# Substitutions in a minibinder against an archaeal CoA-binding domain protein

A phenylalanine at the end of a helix, flanked by an aspartate and a glycine, is the landmark of this site. It belongs to the target, a CoA-binding domain-containing protein from Archaea, and its partner is a 73-residue minibinder with two helices. All structures and binding effects described here are computed, and none has been measured.

Target sequence: MQTLKDLPQETAIEHCIEMKNIALIGISPLPESASYQDLKGMLERGYTIHLVNPSLSKRGIKILGLNVYSSMVEIEDVVEVVNLHVATEDVGKWMDDLSERMERHGDIGAIWFEPNIDPAQYLEDAYDFGWMVITEVCILSEIKKADAGHNNAEIRP

Starting binder: MEEERERERERERERELFRIFFEALREARREIPKRVGKVENGEDRREIFRERMRERTEPLFQEFMEAMRKIRQ

Folding the sequences together gives this model.
Amino acid sequence: MQTLKDLPQETAIEHCIEMKNIALIGISPLPESASYQDLKGMLERGYTIHLVNPSLSKRGIKILGLNVYSSMVEIEDVVEVVNLHVATEDVGKWMDDLSERMERHGDIGAIWFEPNIDPAQYLEDAYDFGWMVITEVCILSEIKKADAGHNNAEIRP
Amino acid sequence: MEEERERERERERERELFRIFFEALREARREIPKRVGKVENGEDRREIFRERMRERTEPLFQEFMEAMRKIRQ
């Protein structure tokens, strides 16, 4: 077996949310947006988030006090999970940027496609990088589910 | 009760296996040469890098999946 594609998604989710260093590609400055709400929820839960959006980066905009990068290769800190909040037609260019990140740093272990993205064209490439791949579910929703299980004493029995 | 405790031990072994595996992957990936040469388009660059990555990481995937199968037994 050369890749993680046979790993059940529930298992991949469980281990992915243990990786605390996340790059959020496609951050929106609008508080009502899914990406902004995901960012806020993850920061509240102790995740380290690096924000990527070329438009916002060019304008020098900060979101919740965080800088916004124009590309994945600009992020000097470790990145373990990439969370995509971009339109399906834009995924290909981000896969190119992520390939460059892997060549320089090799630190990414998972890619998380938010529910509105059609990931089919990219799954084979993602698995070939050795990543866990998560689709069809919201990253913050899964983190909240894990927190609820931990806090409600369902963890040990 | 016994069944629940066995599931908990299985999950613990699985988590430890994942930690070990991803750390080994990160270390192996750091050893891949950073230059892929002067490839002009991103598709060719990705293909070359994937091939080099596969060569360095394939034994780790094989060991990981074998160990995962043993946990599930």

That phenylalanine, target F129, initially meets F49, R50 and M53 of the binder's second helix. From the first helix, binder R29 reaches the backbone of nearby target loops. Each candidate is made from the incumbent, the best design so far, and compared with it. Substitutions always refer to binder positions.

## Candidate 1: E8V/F22Q/F49S

In helix 1, E8 has no lasting target contact and F22 rests on target M132. In helix 2, F49 lies against target M102, E103 and F129. Predicted affinity falls, and the starting design stays.

The candidate cannot be placed reliably on the target. Trading two aromatic rings for polar groups probably costs hydrophobic packing, though the individual effects cannot be separated.

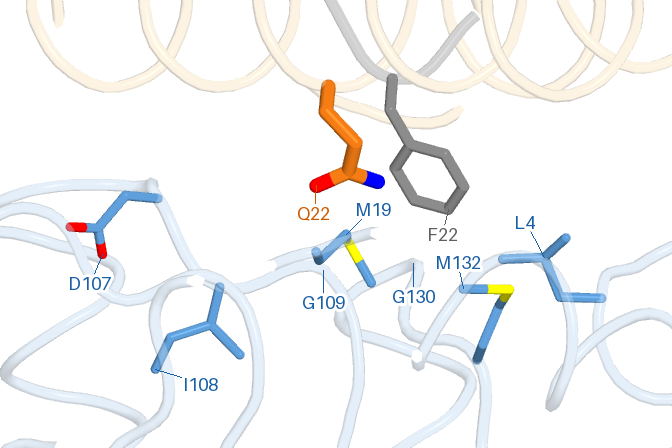
F22Q near target M132, I108 and G130, with the old side chain gray, the new one orange and target residues blue. These views use one predicted model apiece and draw its polar contacts as dashes; the text counts only contacts that most of the models share.

## Candidate 2: R29Q/R45Q/Q62D

R29 touches target M102 and G106 and hydrogen-bonds to the backbone of I108 and G130. In helix 2, R45 forms a salt bridge with target E103, while Q62 grazes target M1. This candidate is a poorer predicted binder and is dropped.

Its binding geometry is uncertain. Glutamine lacks arginine's reach and charge, so either arginine replacement could be responsible, as could the added aspartate.

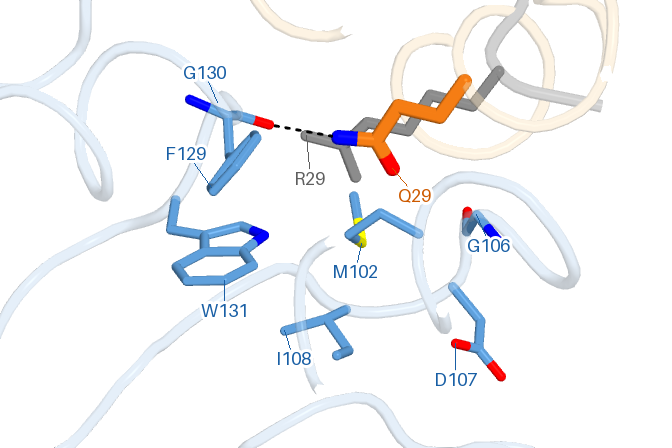
R29Q beside target M102, G106, I108 and G130.

## Candidate 3: E8R

This substitution reverses the charge of E8, which makes no persistent contact with the target. Predicted affinity is about the same, so the incumbent remains.

Arginine finds no steady partner either, suggesting that charge matters little here.

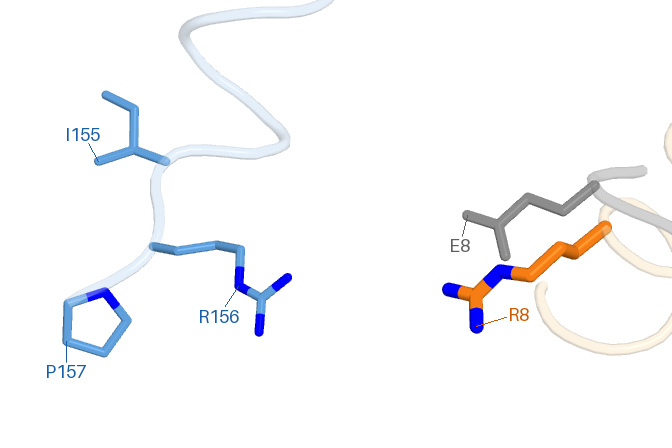
E8R with target I155, R156 and P157.

## Candidate 4: E8A

The same unengaged glutamate is cut back to a methyl group. The predicted effect is neutral, and E8 is kept.

Alanine also stays clear of the target. This tolerance hints that candidate 1 suffered from its phenylalanine substitutions, although valine is not tested alone.

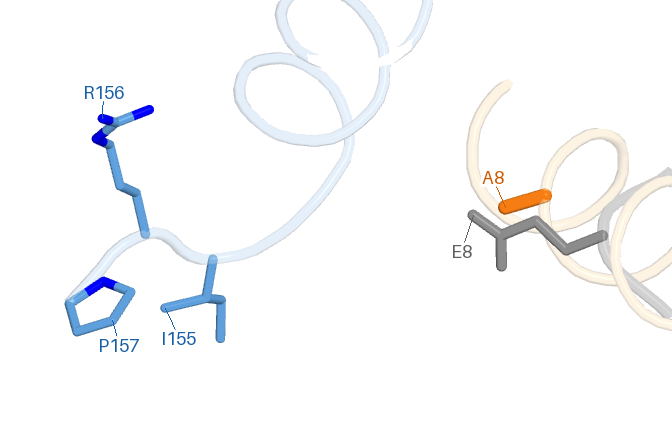
E8A near target I155, R156 and P157.

## Candidate 5: R29T/K34Y/M53T

R29 bonds to the target backbone at I108 and G130, K34 in helix 1 has no regular partner, and M53 leans on target F129. Together the substitutions are predicted to impair binding, and none is retained.

No dependable arrangement of the complex emerges. Short, branched threonine may fail to span either gap and also favors helices less, but no single substitution can be blamed.

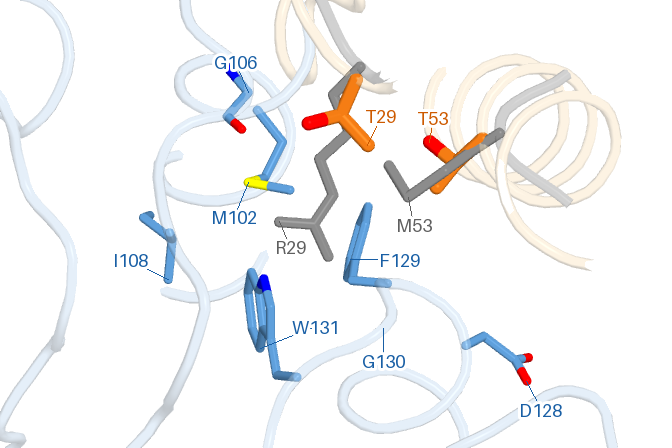
R29T and M53T, laid onto the earlier design's pose, with target M102, I108, F129 and G130.

## Candidate 6: R26T/R46N

R26 in helix 1 pairs with target E80. R46 in helix 2 pairs with target D96 and touches S99. The candidate is expected to be a weaker binder and is set aside.

Its contacts cannot be assigned with confidence. Losing salt bridges is one possible cause, and the lower helix propensity of both new residues is another.

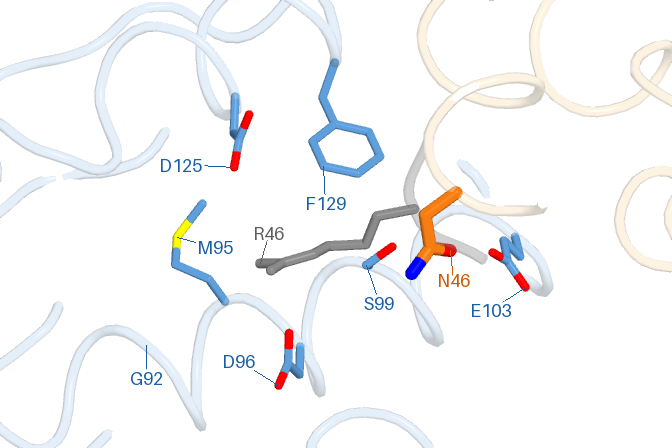
R46N among target D96, S99, E103 and F129.

## Candidate 7: E14D

Binder E14, in helix 1, has no stable target contact, and aspartate shortens it by one methylene. Predicted affinity falls, leaving the incumbent in place.

The binder's position becomes uncertain, so contacts offer no explanation. With charge preserved, reach or helix stability may matter.

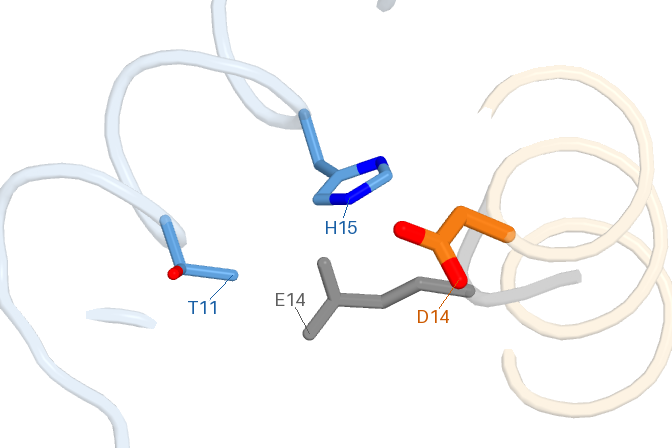
E14D near target T11 and H15.

## Candidate 8: E14N

The same glutamate, still without a steady partner, becomes a short neutral amide. The predicted effect is negative, and binder E14 stays.

Again there is no reliable placement. Aspartate and asparagine are both shorter than glutamate and poorer helix formers, and either property could account for both results.

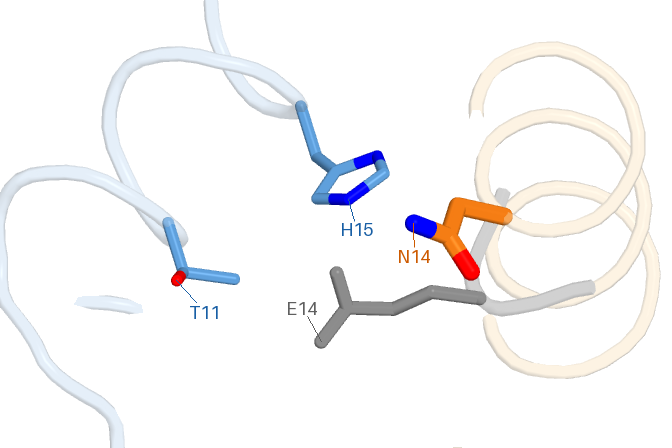
E14N alongside target T11 and H15.

## Candidate 9: R46M

R46, which bridges to target D96 and touches S99, becomes a flexible, uncharged methionine. Predicted affinity rises, and this candidate becomes the incumbent.

M46 gives up the salt bridge but lies against target S99 and F129, suggesting that a nonpolar, helix-friendly residue suits this spot. Elsewhere, binder E14 and R72 gain hydrogen bonds to target H15 and T11, respectively. Binder R29 trades its bond to the target backbone at G130 for one at G106.

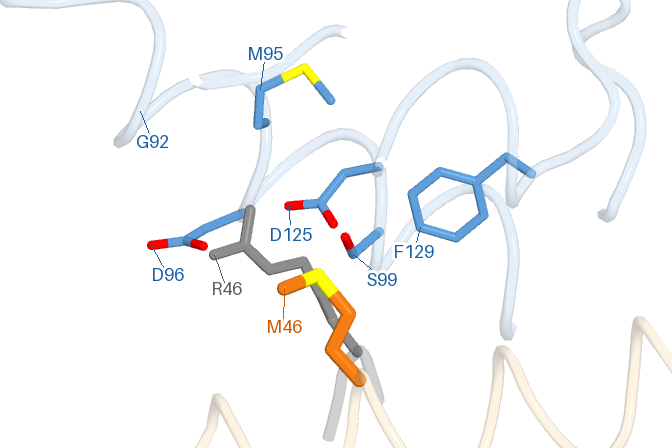
R46M with target D96, S99 and F129.

## Candidate 10: R15Y

In the incumbent, R15 of helix 1 rests against target E18. With tyrosine there, predicted affinity falls sharply, and the substitution is discarded.

Y15 only brushes target E18, the binder shifts, and binder E14 loses its hydrogen bond to target H15. New contacts, including binder F22 with that histidine, apparently do not compensate. A flexible cation probably suits the acidic target E14 and E18 better than a bulky ring does.

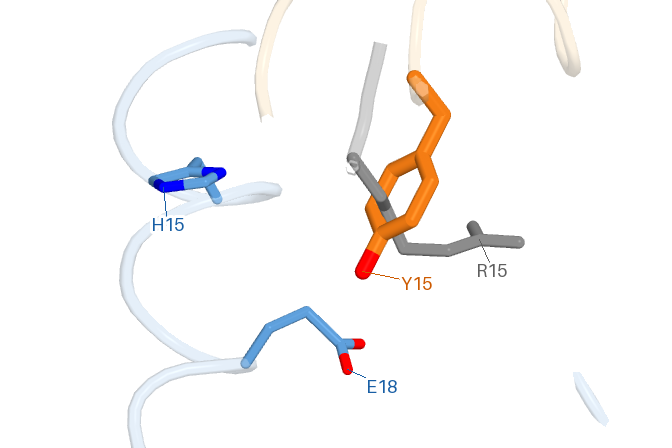
R15Y beside target H15 and E18.

## Candidate 11: R19Q

R19 sits in helix 1 without a sustained target contact. Glutamine here is predicted to impair binding, so the incumbent is unchanged.

Q19 has no partner either. Binder R45 loses packing against target E103, and binder R72 loses its bond to target T11. The effect may be indirect, since local contacts do not explain it.

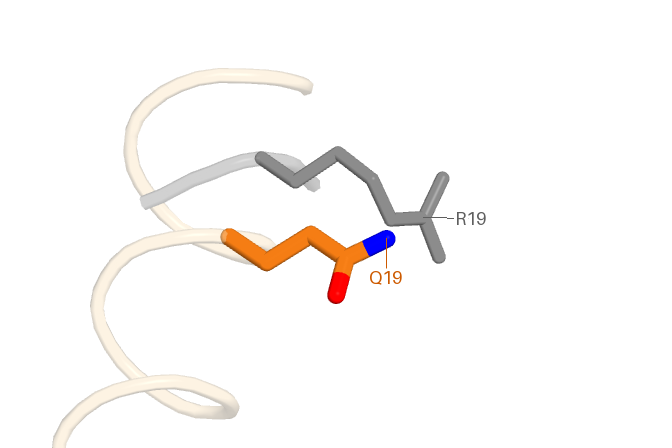
R19Q, with no target residue close enough to be drawn.

## Candidate 12: F18A/R50K

F18 in helix 1 covers target L7, T11, H15 and M132. R50 forms a salt bridge with target D125 and touches F129. The result is a better predicted binder, and both substitutions are carried forward.

A18 scarcely reaches target T11, but the binder shifts and its F22 picks up target L7 and H15. K50 keeps arginine's partners and adds target D128. A close approach between binder E14 and target E14 also disappears. Repacking or reduced charge repulsion could explain the gain, which cannot be credited to either substitution alone.

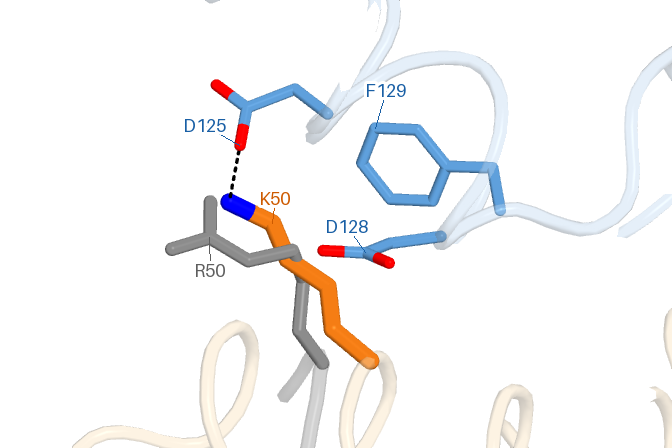
R50K against target D125, D128 and F129.

## Candidate 13: Q62M

Q62 now touches target Q2 and hydrogen-bonds to its backbone. The predicted effect of methionine is negative, so glutamine is retained.

M62 makes no lasting contact, and binder R69 also loses a hydrogen bond to target Q2. A polar amide seems better suited to this end of the target chain.

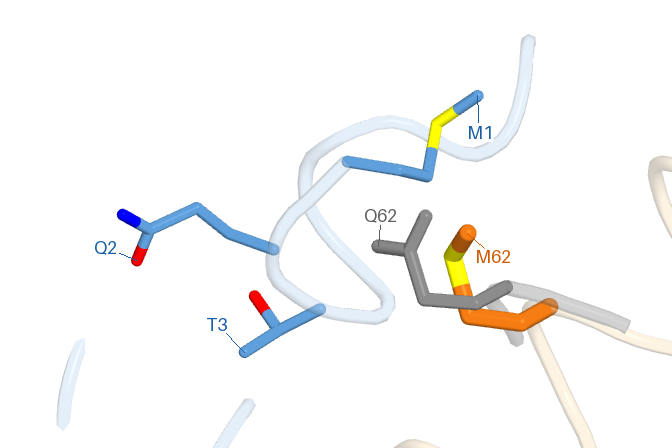
Q62M near target M1, Q2 and T3.

## Candidate 14: R29L

R29 lies against target M102 and G109 while bonding to the backbone of I108 and G130. The leucine candidate is expected to be a much weaker binder and is rejected.

No trustworthy bound geometry remains. Leucine's side chain cannot donate hydrogen bonds, so the likely loss is arginine's hold on backbone carbonyls. Candidates 2 and 5 fit this reading, and here the position is isolated.

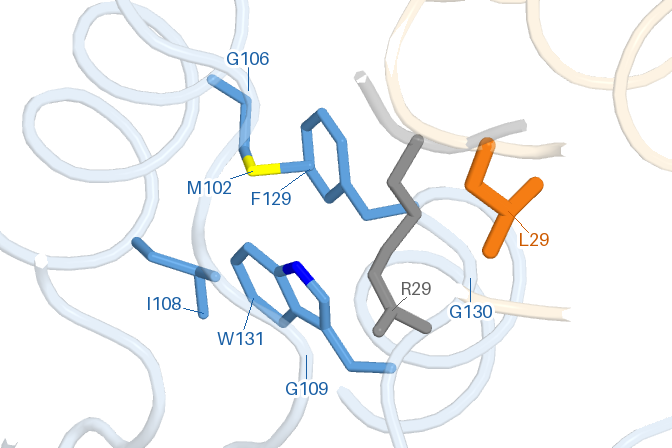
R29L among target M102, I108, G109 and G130.

## Candidate 15: F64M

F64, late in helix 2, sits against target L7. Methionine makes this a far poorer predicted binder, and the incumbent stands.

M64 only skims target L7. Binder R29 and M53 lose contact with target G109 and G130, respectively, although binder R19 gains a salt bridge to target E18. Hydrophobicity alone appears insufficient, and a broad, rigid ring may help seat the binder.

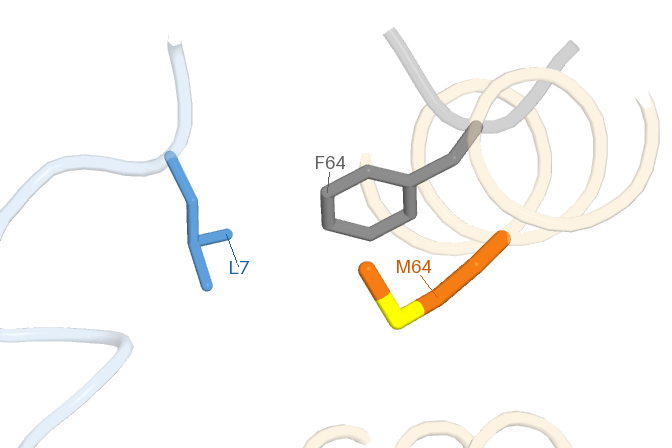
F64M next to target L7.

## Candidate 16: P33G/R45Y

P33 in helix 1 touches target E103, the glutamate with which R45 forms a salt bridge. Predicted affinity falls, and neither substitution is kept.

G33 loses the contact, while Y45 meets target E103 without pairing charges. Either the missing charge or glycine's smaller size and greater flexibility could contribute.

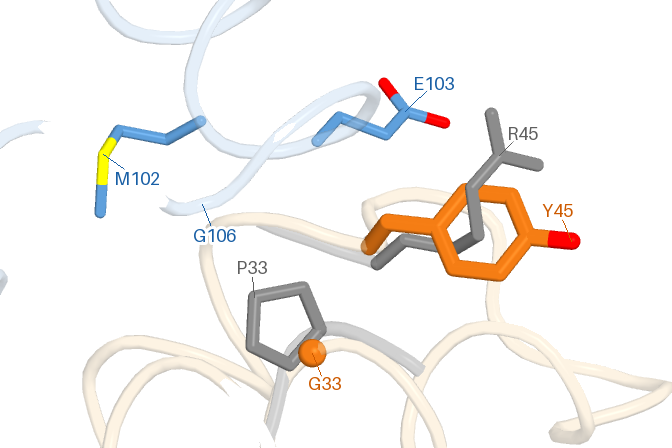
R45Y and P33G around target M102, E103 and G106.

## Candidate 17: F64Y

The ring of F64, resting on target L7, receives a hydroxyl group. This is predicted to improve binding and gives a new incumbent.

Y64 still lies against target L7, while binder Q62 loses its packing against target Q2. The result supports an aromatic preference here, but no new hydrogen bond appears, and the contacts do not explain tyrosine's advantage.

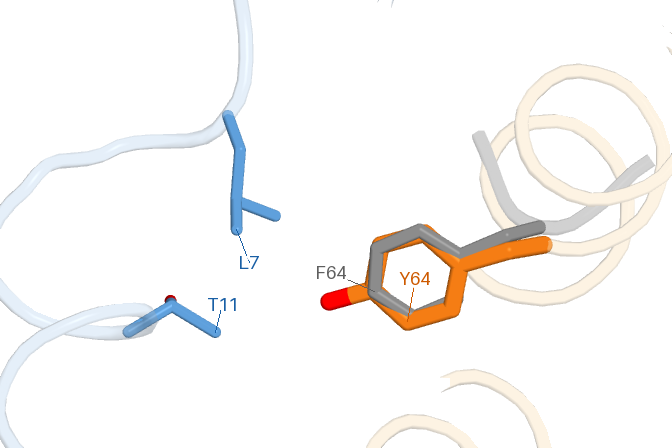
F64Y beside target L7 and T11.

## Candidate 18: R19Q/M46A/M65Q

R19 has no steady partner, M46 touches target S99, E103 and F129, and M65 in helix 2 grazes target Q2. Predicted affinity rises, and all three substitutions enter the incumbent.

Q19 remains unengaged, Q65 still grazes target Q2, and A46 makes a backbone hydrogen bond to target E103. Binder L25, R29 and P33 gain packing against target L4, G130 and R104, respectively, while binder R45 loses its salt bridge and Q62 its hydrogen bond. A smaller residue at position 46 may let the surfaces settle together, but its effect is not isolated. R19Q was unfavorable alone in an earlier incumbent and need not be helping here.

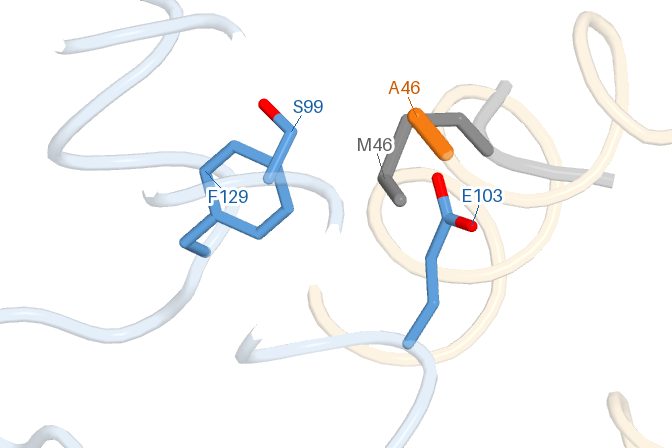
M46A with target S99, E103 and F129.

## The resulting design

Candidate 18 is the best overall and is expected to be a much stronger binder than the starting design, from which it differs by F18A/R19Q/R46A/R50K/F64Y/M65Q.

Final binder: MEEERERERERERERELAQIFFEALREARREIPKRVGKVENGEDRAEIFKERMRERTEPLFQEYQEAMRKIRQ

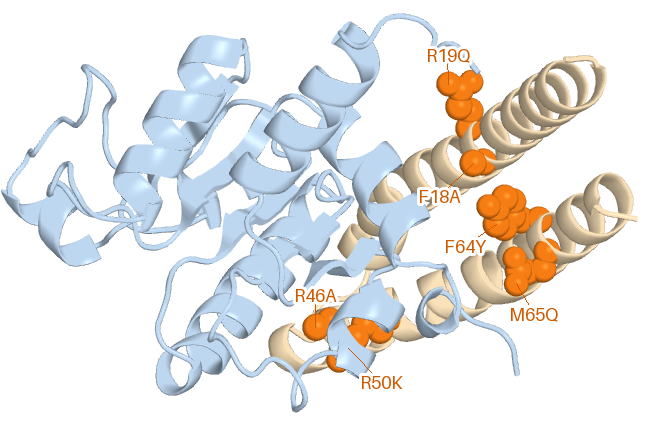
The final complex, with the target pale blue, the binder pale orange and side chains that differ from the start as orange spheres.

## What this target wants from a binder

The predictions most clearly favor arginine at binder position 29, bonding to the target backbone at I108 and G130, and an aromatic ring at position 64, preferably tyrosine, against target L7. Leucine at the first or methionine at the second carries a large predicted penalty.

Nonpolar packing supplies much of the remaining modelled interface. Binder F49 and M53 meet target F129, binder F22 spans target L7, T11, H15 and M132, and binder F21, L25 and F61 cover the target's N-terminal segment. These roles rest mainly on modelled contacts, since none of these residues is substituted alone. Beside target F129, the acidic D125 and D128 pair with binder K50 and R54.

At binder position 46, the predictions favor methionine or, alongside other substitutions, alanine over a salt-bridging arginine. Position 18 can be small when accompanied by K50, and position 8 tolerates either charge or alanine. The predictions favor keeping binder E14, R15 and Q62, and avoiding aspartate or asparagine at 14, tyrosine at 15, methionine at 62, and combinations that replace the central phenylalanines with polar residues.